The target is a bacterial GTP-binding protein, possibly a single domain of it: MNVEHHDLAHEFPEHREKIHSLKLGNAHFAKLFDAYHLVTKDVERLEGENVPVSDEVLEIQKKERIQLKDQLYAILIA

The starting antibody Fv, numbered sequentially along each chain, is: VH: EVKLEESGGGLVQPGGSMKLSCVASGFFSPVAKINWVRQSPEKGLEWVAEIDLNRNGDVTYYAESVKGRFTISSDKSKRSVYLQMNNLRAEDTGIYFCSLLFVDDLYWGQGTLVTVSS VL: QAVVTQESALTTSPGETVTLTCRSSTGAVTKGHDVNWVQEKPDHLFTGLIGGTDYRQPGVPARFSGSLIGDKAALTITGAQTDDEAIYFCALQGDNGYVFGGGTKLTVL

Modelled complex:
């Protein structure tokens, strides 16, 4: 199972050390990181077998995940 | 963008009941917290109740002044949060707002007036 | 439950820097209180300014900033404008929900 915190670090490997330092020193980033992780797990659960959800519900959740990822990235490159 | 719209306020006698609704449009996250907050001239802003949306079941919290009388609930399919108010008292009079906290962003509705008067 | 105290009224002038404070009866305000600053304009129009003690919410002008000063939370307006005339509430996050201050009426003359 690959649901540890490495999803964001895998997407931005060049920023791995900055991700760790921001989690410790920036409370807003830490909250965003946790929210991104939770929404990512929820999207993965909804995409799993035998989960009956509409395409519309799934797309809304995916948009939320992307919005969180974009906010995290903006902080990483600031 | 998040927009919140409250409804259901009005005039009610002491001991009566009323149900408020809050409809969220745009954004409704499984990590959001929705609160009812009321404003009165005598008490200013007063937190009333919170629902912490959770995929495994919503968690609810209440101010001591409303425990046992008020019930907060949600209908995620309608992106709505409700406040059922029973056994209303004069001190419950005020403008009731819903607010949605997402991470550090706090959104407010326009409010709905509740008047408890004999 | 904590009592949260704010200045009842402050007066400033356009271009001036003004600081509003928020104190808790239970002790020092800390980062863990996740202080929110909210602006109220007529009639009962509430807008969030600062969350998480020092995070300026999207769309909020850069002249608004949140901080901790000593044992208090602070909202600082650097270069006040006449449009900033409003009531400002702080809210401290308790175990669940919020404890609100009484609000500070800011007049800009």
């Amino acid at each position: 199972m690959n649901v540890e915190h490495h999803d964001l670090a895998h997407e931005f490997p060049e920023h791995r050390e900055k991700i760790h330092s921001l989690k410790l020193g920036n409370a807003h980033f830490a909250k965003l990181f946790d929210a991104y992780h939770l929404v990512t797990k929820d999207v993965e659960r909804l995409e799993g077998e035998n989960v009956p959800v509409s395409d519309e519900v799934l797309e809304i959740q995916k948009k939320e995940r992307i919005q969180l990822k974009d906010q995290l990235y903006a902080i990483l490159i600031a | 963008e998040v927009k919140l719209e409250e409804s259901g306020g009005g005039l009610v006698q002491p001991g009566g009941s009323m149900k408020l609704s809050c409809v969220a449009s745009g954004f409704f996250s499984p990590v959001a917290k929705i609160n009812w907050v009321r404003q009165s001239p005598e008490k200013g802003l007063e937190w009333v109740a919170e629902i912490d949306l959770n995929r495994n079941g919503d968690v609810t919290y209440y101010a001591e002044s409303v425990k046992g009388r008020f019930t907060i609930s949600s209908d995620k399919s309608k992106r709505s949060v409700y406040l059922q108010m029973n056994n209303l008292r004069a001190e419950d009079t005020g403008i009731y707002f819903c607010s949605l906290l997402f991470v550090d962003d706090l959104y407010w509705g326009q409010g709905t007036l509740v008047t408890v008067s004999s | 439950q904590a009592v949260v105290t704010q200045e009842s009224a402050l007066t400033t002038s356009p271009g001036e820097t003004v600081t509003l404070t928020c104190r808790s009866s239970t002790g020092a305000v800390t980062k863990g209180h996740d202080v929110n600053w909210v602006q109220e304009k007529p009639d009962h129009l509430f807008t969030g300014l600062i969350g998480g003690t020092d995070y300026r919410q999207p769309g909020v002008p850069a002249r608004f900033s949140g901080s901790l000063i000593g044992d208090k939370a602070a909202l600082t307006i650097t270069g006040a404008q006449t449009d900033d005339e409003a009531i400002y509430f702080c809210a401290l996050q308790g175990d669940n929900g919020y404890v609100f201050g009484g609000g500070t009426k800011l007049t800009v003359l």

All structures and outcomes below are computed, and none has been tested experimentally.

## Step 1

Heavy-chain p.Ser29Asp/p.Phe102Ser replaces residues that graze target Glu64 and rest against target Leu68, respectively. Predicted affinity turns out lower, and both swaps are dropped. No reliable pose emerges. An acid beside Glu64 and lost hydrophobic contact are both plausible causes.

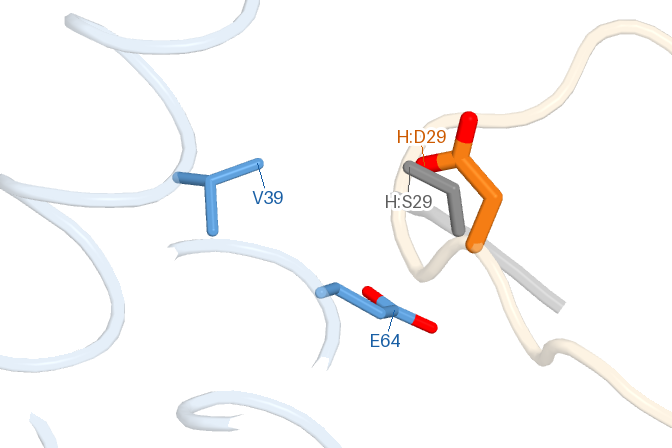
Heavy-chain p.Ser29Asp is overlaid near target Val39 and Glu64, with the old side chain gray, the new one orange and target residues blue. Each close-up shows one of several predicted models, with close polar atoms joined by dashes; a bond that most other predictions lack is treated as absent in the text.

## Step 2

Heavy-chain p.Phe28Lys joins light-chain p.His33Asn. Phe28 brushes target Glu64, while His33 has no stable partner. Binding is predicted to stay flat, and neither swap is kept. The binder docks differently, with Lys28 against target Gly25 and hydrogen-bonded backbone to backbone with Leu24. Asn33 remains unengaged.

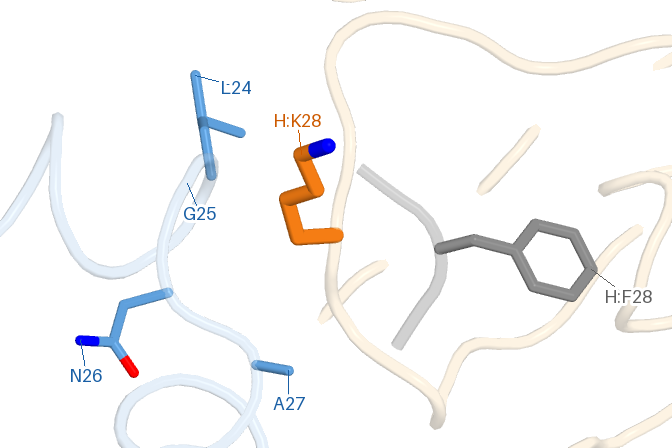
Heavy-chain p.Phe28Lys is overlaid near target Leu24 and Gly25.

## Step 3

Heavy-chain p.Phe102Arg and light-chain p.Gly52Leu replace a contact with target Leu68 and a glancing one with Lys31. The pair shifts modelled binding unfavorably and is discarded. The pose is uncertain, but charge beside Leu68 or a greasy side chain near Lys31 may fit poorly.

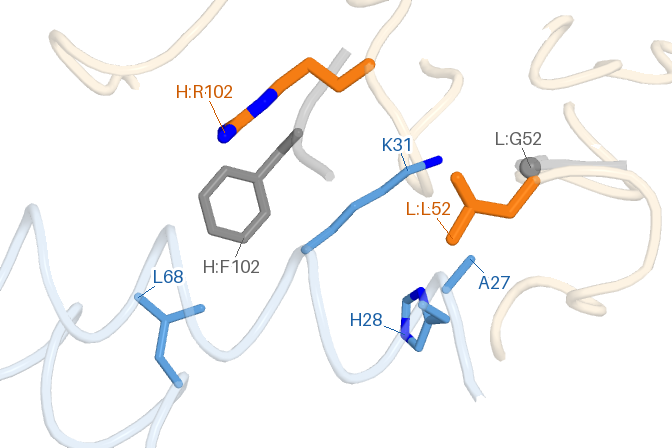
Heavy-chain p.Phe102Arg and light-chain p.Gly52Leu are overlaid near target Lys31 and Leu68.

## Step 4

In heavy-chain p.Phe27Gln/p.Asp104Trp, the outgoing Phe27 lies against target Glu64, while Asp104 hydrogen-bonds to His28 and forms a salt bridge with Lys31. Predicted binding is weakened, so the starting design stays. No dependable pose results. Tryptophan cannot supply that salt bridge, which may explain part of the loss.

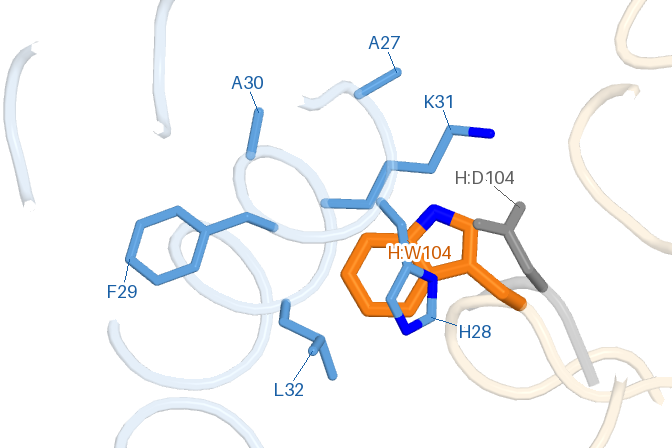
Heavy-chain p.Asp104Trp is overlaid near target His28 and Lys31.

## Step 5

Heavy-chain p.Phe102Val/p.Val103Ile changes the residues touching target Leu68 (Phe102) and Lys31 and Leu32 (Val103). The variant's predicted engagement intensifies, making it the best design so far.

Val102 has no stable partner, but the longer Ile103 also reaches target His28. As the pose shifts, heavy-chain Phe28 meets target Lys63, Pro30 meets Leu68 and Arg55 pairs with Glu64, while Phe27 leaves Glu64 and Val31 leaves Leu38. Fuller packing at 103 and the repositioning may both contribute.

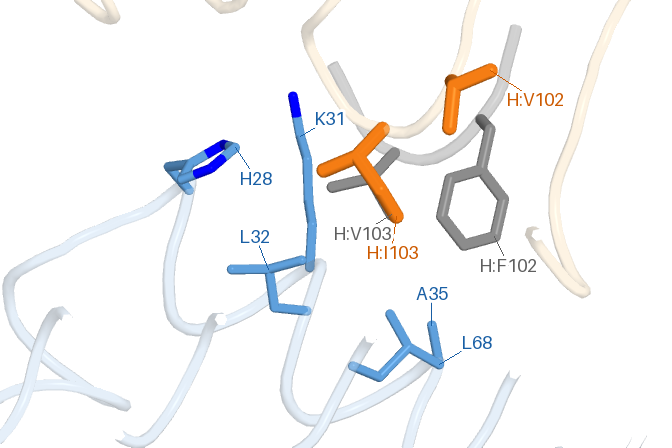
Heavy-chain p.Phe102Val/p.Val103Ile is shown with target His28, Lys31, Leu32 and Leu68.

## Step 6

Heavy-chain p.Phe28Lys/p.Arg55Ile removes a ring lying against target Lys63 and Glu64, and an arginine that touches Gln61 and pairs with Asp42 and Glu64. The binder is predicted to bind far worse, and the pair is dropped. No credible pose remains, perhaps because this arrangement depends on those salt bridges or because Lys28 repels Lys63.

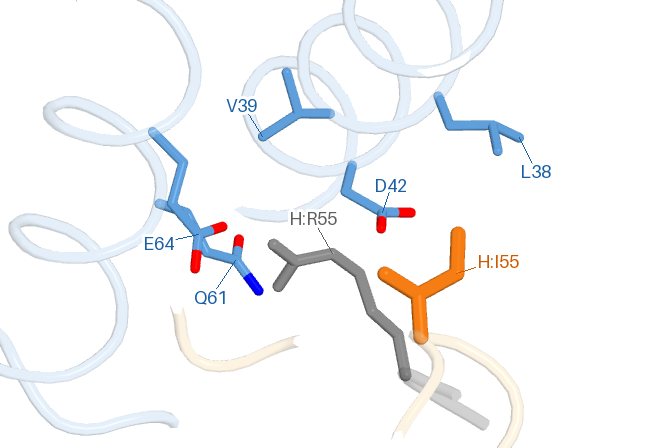
Heavy-chain p.Arg55Ile is overlaid near target Asp42, Gln61 and Glu64.

## Step 7

Heavy-chain p.Pro30Leu/p.Val31Arg accompanies light-chain p.Tyr55His. Pro30 touches target Glu64 and Leu68, Val31 touches Ala35, and Tyr55 touches His28. Computed affinity turns out higher, and all three swaps carry forward.

Leu30 rests against target Ile60 and Gln61, and its backbone hydrogen-bonds to Glu64, probably through the amide hydrogen that proline lacks. Arg31 lies along Leu38 and forms a salt bridge with Asp42, while His55 keeps the His28 contact. The pose shifts again: heavy-chain Phe27 gains target Glu64 and Gln67, Phe28 moves from Lys63 to Ile60, and Arg55 releases Glu64. The new heavy-chain contacts likely drive the gain, though neither swap is tested alone.

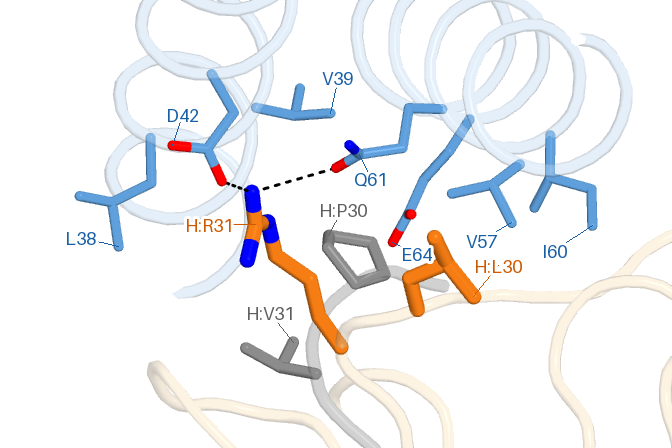
Heavy-chain p.Pro30Leu/p.Val31Arg is shown with target Leu38, Asp42, Ile60, Gln61 and Glu64.

## Step 8

Heavy-chain p.Arg55Ile/p.Val102Phe replaces two residues that now lack stable target contacts. Binding is predicted to go up, and this becomes the best design so far.

Ile55 meets target Gln61, Phe102 covers Glu64 and Leu68, and heavy-chain Ile103 also reaches Leu68. Added packing probably helps. Unlike in step 6, removing Arg55 costs no salt bridge, and Arg31 already pairs with target Asp42.

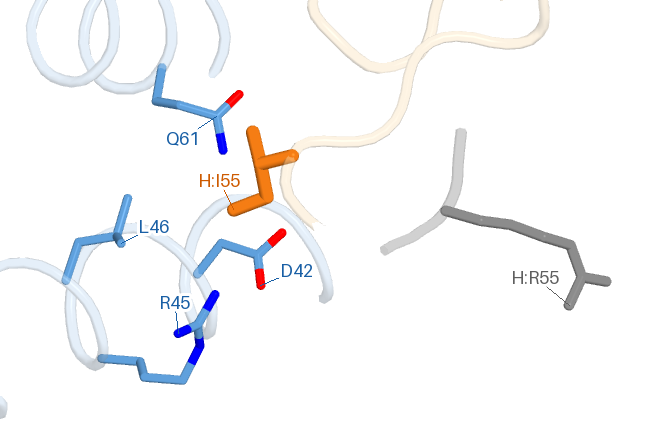
Heavy-chain p.Arg55Ile is overlaid near target Asp42, Arg45, Leu46 and Gln61.

## Step 9

Heavy-chain p.Phe27Asn/p.Phe102Tyr alters two rings that touch target Glu64, with Phe27 also on Gln67 and Phe102 on Leu68. The pair shifts predicted binding unfavorably and is not kept.

Asn27 hydrogen-bonds to Gln67 and Tyr102 to Glu64. Heavy-chain Leu30 and Ile55 gain target Val57 and Leu46, but Leu30 loses its backbone bond and Ile103 loses Leu68. The new polar contacts apparently do not repay these losses and the missing ring at 27.

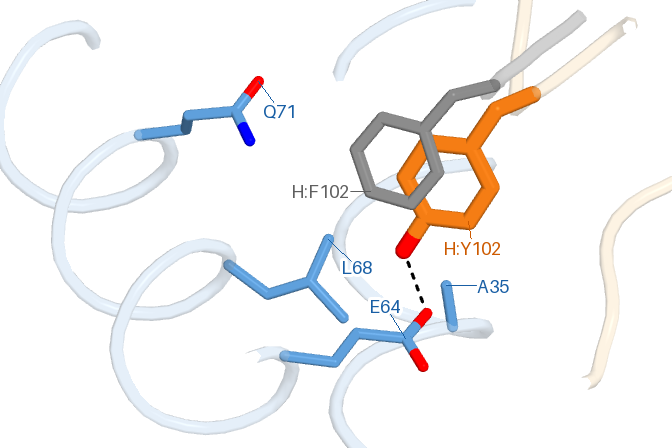
Heavy-chain p.Phe102Tyr is shown with target Glu64 and Leu68.

## Step 10

Heavy-chain p.Gly57Lys joins light-chain p.Gly52Asp/p.His55Tyr. Gly57 has no stable partner, Gly52 grazes target Lys31, and His55 touches His28. Modelled binding is left essentially unchanged, so none is adopted.

Lys57 stays unengaged, Asp52 pairs with Lys31, and Tyr55 hydrogen-bonds to His28. Heavy-chain Ile55 gains target Leu46 while Ile103 loses Leu68, so the changes may cancel.

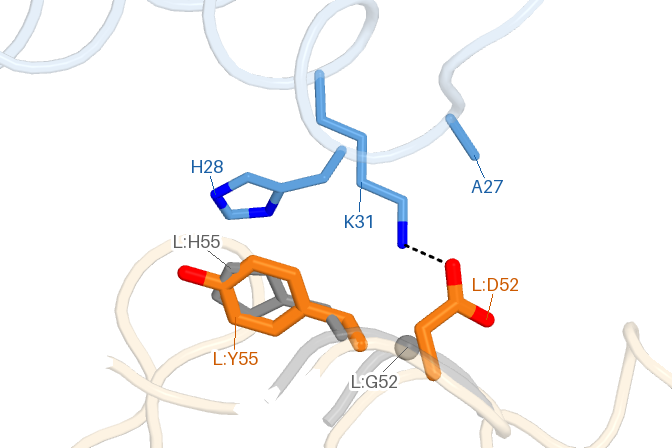
Light-chain p.Gly52Asp/p.His55Tyr is shown with target His28 and Lys31.

## Step 11

Heavy-chain p.Asn56Asp and light-chain p.Gly52Asp replace a hydrogen bond to target Arg45 and a faint contact with Lys31. Predicted engagement remains steady, and neither is retained.

Both aspartates form salt bridges with those residues, but Asp56 also approaches target Asp42, whose repulsion may offset the benefit. Heavy-chain Ile55 again gains Leu46 as Ile103 loses Leu68.

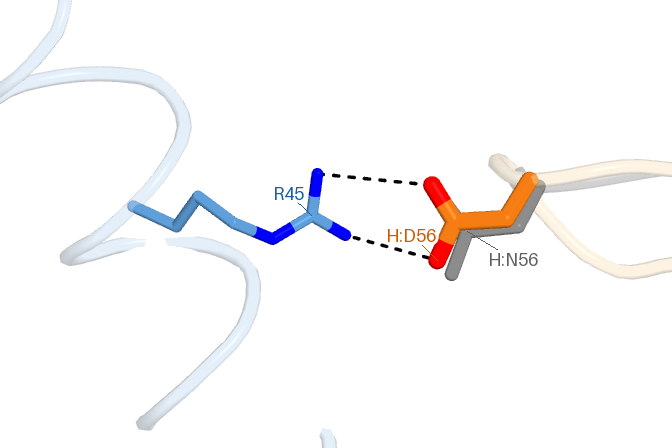
Heavy-chain p.Asn56Asp is shown with target Arg45.

## Step 12

In heavy-chain p.Ser29Thr/p.Arg31Glu/p.Asn56Trp, the outgoing Ser29 and Asn56 hydrogen-bond to target Glu64 and Arg45, while Arg31 lies along Leu38 and Val39 and pairs with Asp42. The binder is expected to bind far worse, and all three are dropped. No reliable pose forms. Charge reversal beside Asp42 is a likely cause, though added bulk at 29 or 56 may contribute.

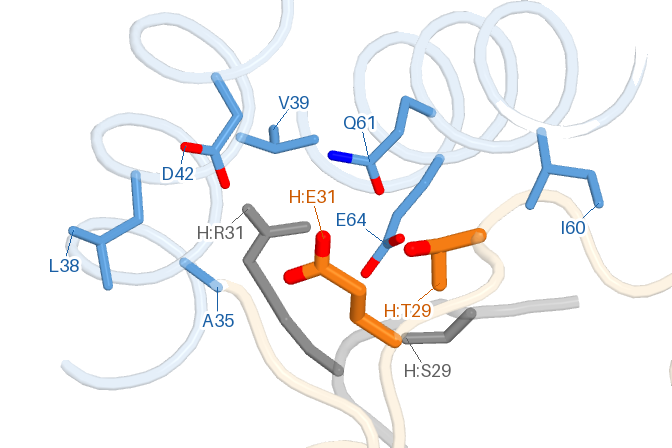
Heavy-chain p.Ser29Thr/p.Arg31Glu is overlaid near target Leu38, Val39, Asp42 and Glu64.

## Step 13

Heavy-chain p.Ser29Asn/p.Arg31Lys changes the serine bonded to target Glu64 and the arginine spanning Leu38, Val39 and Asp42. Predicted affinity turns out much lower, and the pair is discarded.

Asn29 bonds to Gln67 instead, and heavy-chain Phe27 gains target Lys63. Lys31 of the heavy chain keeps the Asp42 salt bridge and contacts Glu64, including through a backbone hydrogen bond, but leaves Leu38 and Val39. Preserving charge is apparently insufficient: arginine's packing, serine's hydrogen bond, or both seem to matter.

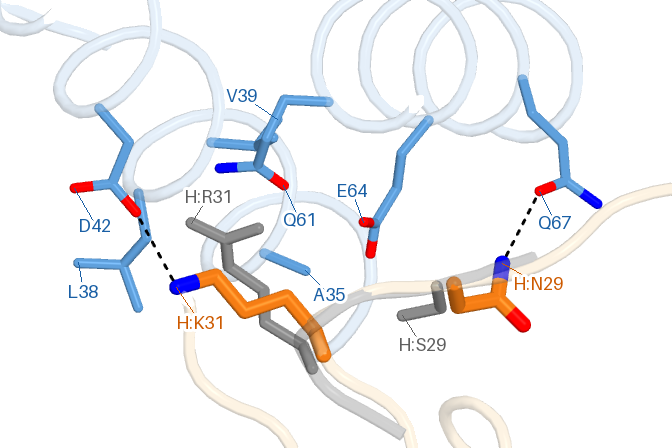
Heavy-chain p.Ser29Asn/p.Arg31Lys is shown with target Leu38, Val39, Asp42, Glu64 and Gln67.

## Step 14

Heavy-chain p.Asn56Asp and light-chain p.His55Tyr change the partners of target Arg45 and His28. Binding is predicted to stay flat, and neither carries forward. Asp56 again sits between attraction to Arg45 and repulsion from Asp42, and heavy-chain Ile55 gains target Leu46. Tyr55 keeps the His28 contact, suggesting that either ring serves.

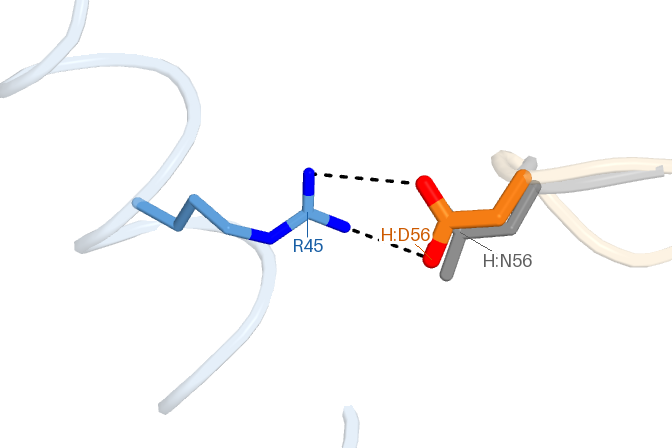
Heavy-chain p.Asn56Asp is shown beside target Arg45.

## Step 15

Heavy-chain p.Gly57Lys and light-chain p.Gly52Asp replace an unengaged glycine and one skimming target Lys31. The pair leaves computed binding about where it was and is not adopted. Lys57 finds no stable partner. Asp52 pairs with Lys31 while light-chain Asp34 lets go, so one salt bridge seems merely to replace another.

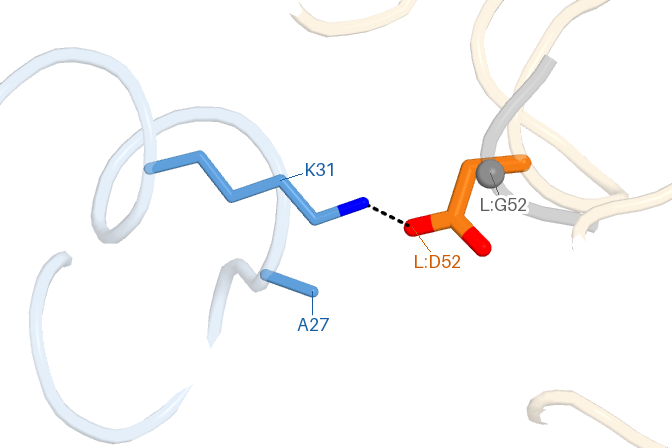
Light-chain p.Gly52Asp is shown with target Ala27 and Lys31.

## Step 16

Heavy-chain p.Phe28Val/p.Asn56Arg replaces the ring on target Ile60 and the hydrogen bond to Arg45. Predicted binding is greatly weakened, and both swaps are dropped.

Val28 touches Lys63 instead, and Arg56 brings positive charge near Arg45. Heavy-chain Phe102 loses target Glu64 and Ile103 loses Leu68. Repulsion and reduced packing probably outweigh the separation of heavy-chain Arg79 from the like-charged target Lys63.

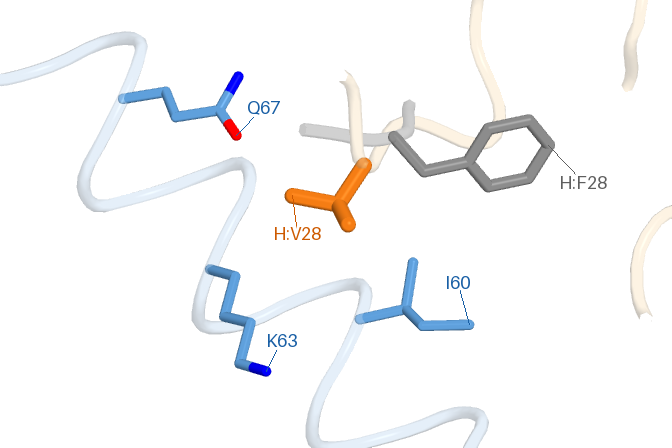
Heavy-chain p.Phe28Val is shown with target Ile60, Lys63 and Gln67.

## Final design

The best design overall comes from step 8 and is predicted to bind far better than the start, with a confidently modelled interface. It carries heavy-chain p.Pro30Leu/p.Val31Arg/p.Arg55Ile/p.Val103Ile and light-chain p.Tyr55His, with heavy-chain position 102 back at phenylalanine.

Its sequence is: VH: EVKLEESGGGLVQPGGSMKLSCVASGFFSLRAKINWVRQSPEKGLEWVAEIDLNINGDVTYYAESVKGRFTISSDKSKRSVYLQMNNLRAEDTGIYFCSLLFIDDLYWGQGTLVTVSS VL: QAVVTQESALTTSPGETVTLTCRSSTGAVTKGHDVNWVQEKPDHLFTGLIGGTDHRQPGVPARFSGSLIGDKAALTITGAQTDDEAIYFCALQGDNGYVFGGGTKLTVL

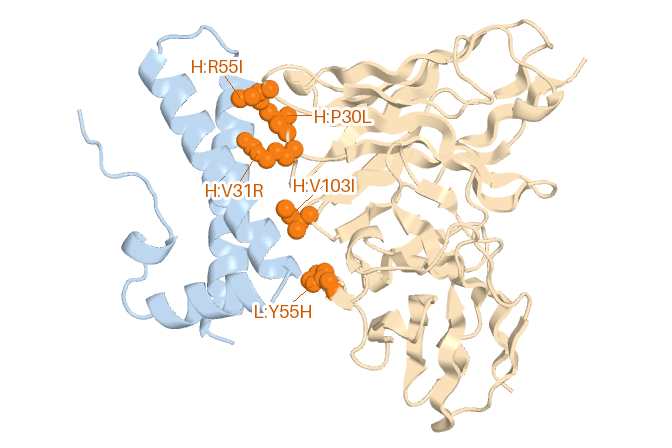
The final complex shows the target in pale blue, the binder in pale orange and side chains differing from the start as orange spheres.

## What the target wants

The predictions favor hydrophobic packing along the target's helices, supplied mainly by the heavy chain. Phe27, Phe28, Leu30 and Ile55 cover target Ile60, Gln61, Glu64 and Gln67, while Phe102 and Ile103 cover Leu68 and extend to His28, Lys31 and Leu32.

Polar anchors surround this packing. On the heavy chain, the favored choices are arginine at 31 for target Asp42, Leu38 and Val39, serine at 29 for Glu64, asparagine or aspartate at 56 for Arg45, and aspartate at 104 for His28 and Lys31. On the light chain, Asp34 also pairs with target Lys31, and histidine or tyrosine at 55 suits His28.

The predictions disfavor polar replacements at heavy-chain 27 and 102, larger residues at 29, losing Arg31 or Asp104, shrinking Phe28, and bulk or positive charge at 56. Another acid near target Lys31 brings no predicted gain. Because swaps are always tested in combination, these single-position preferences remain inferences.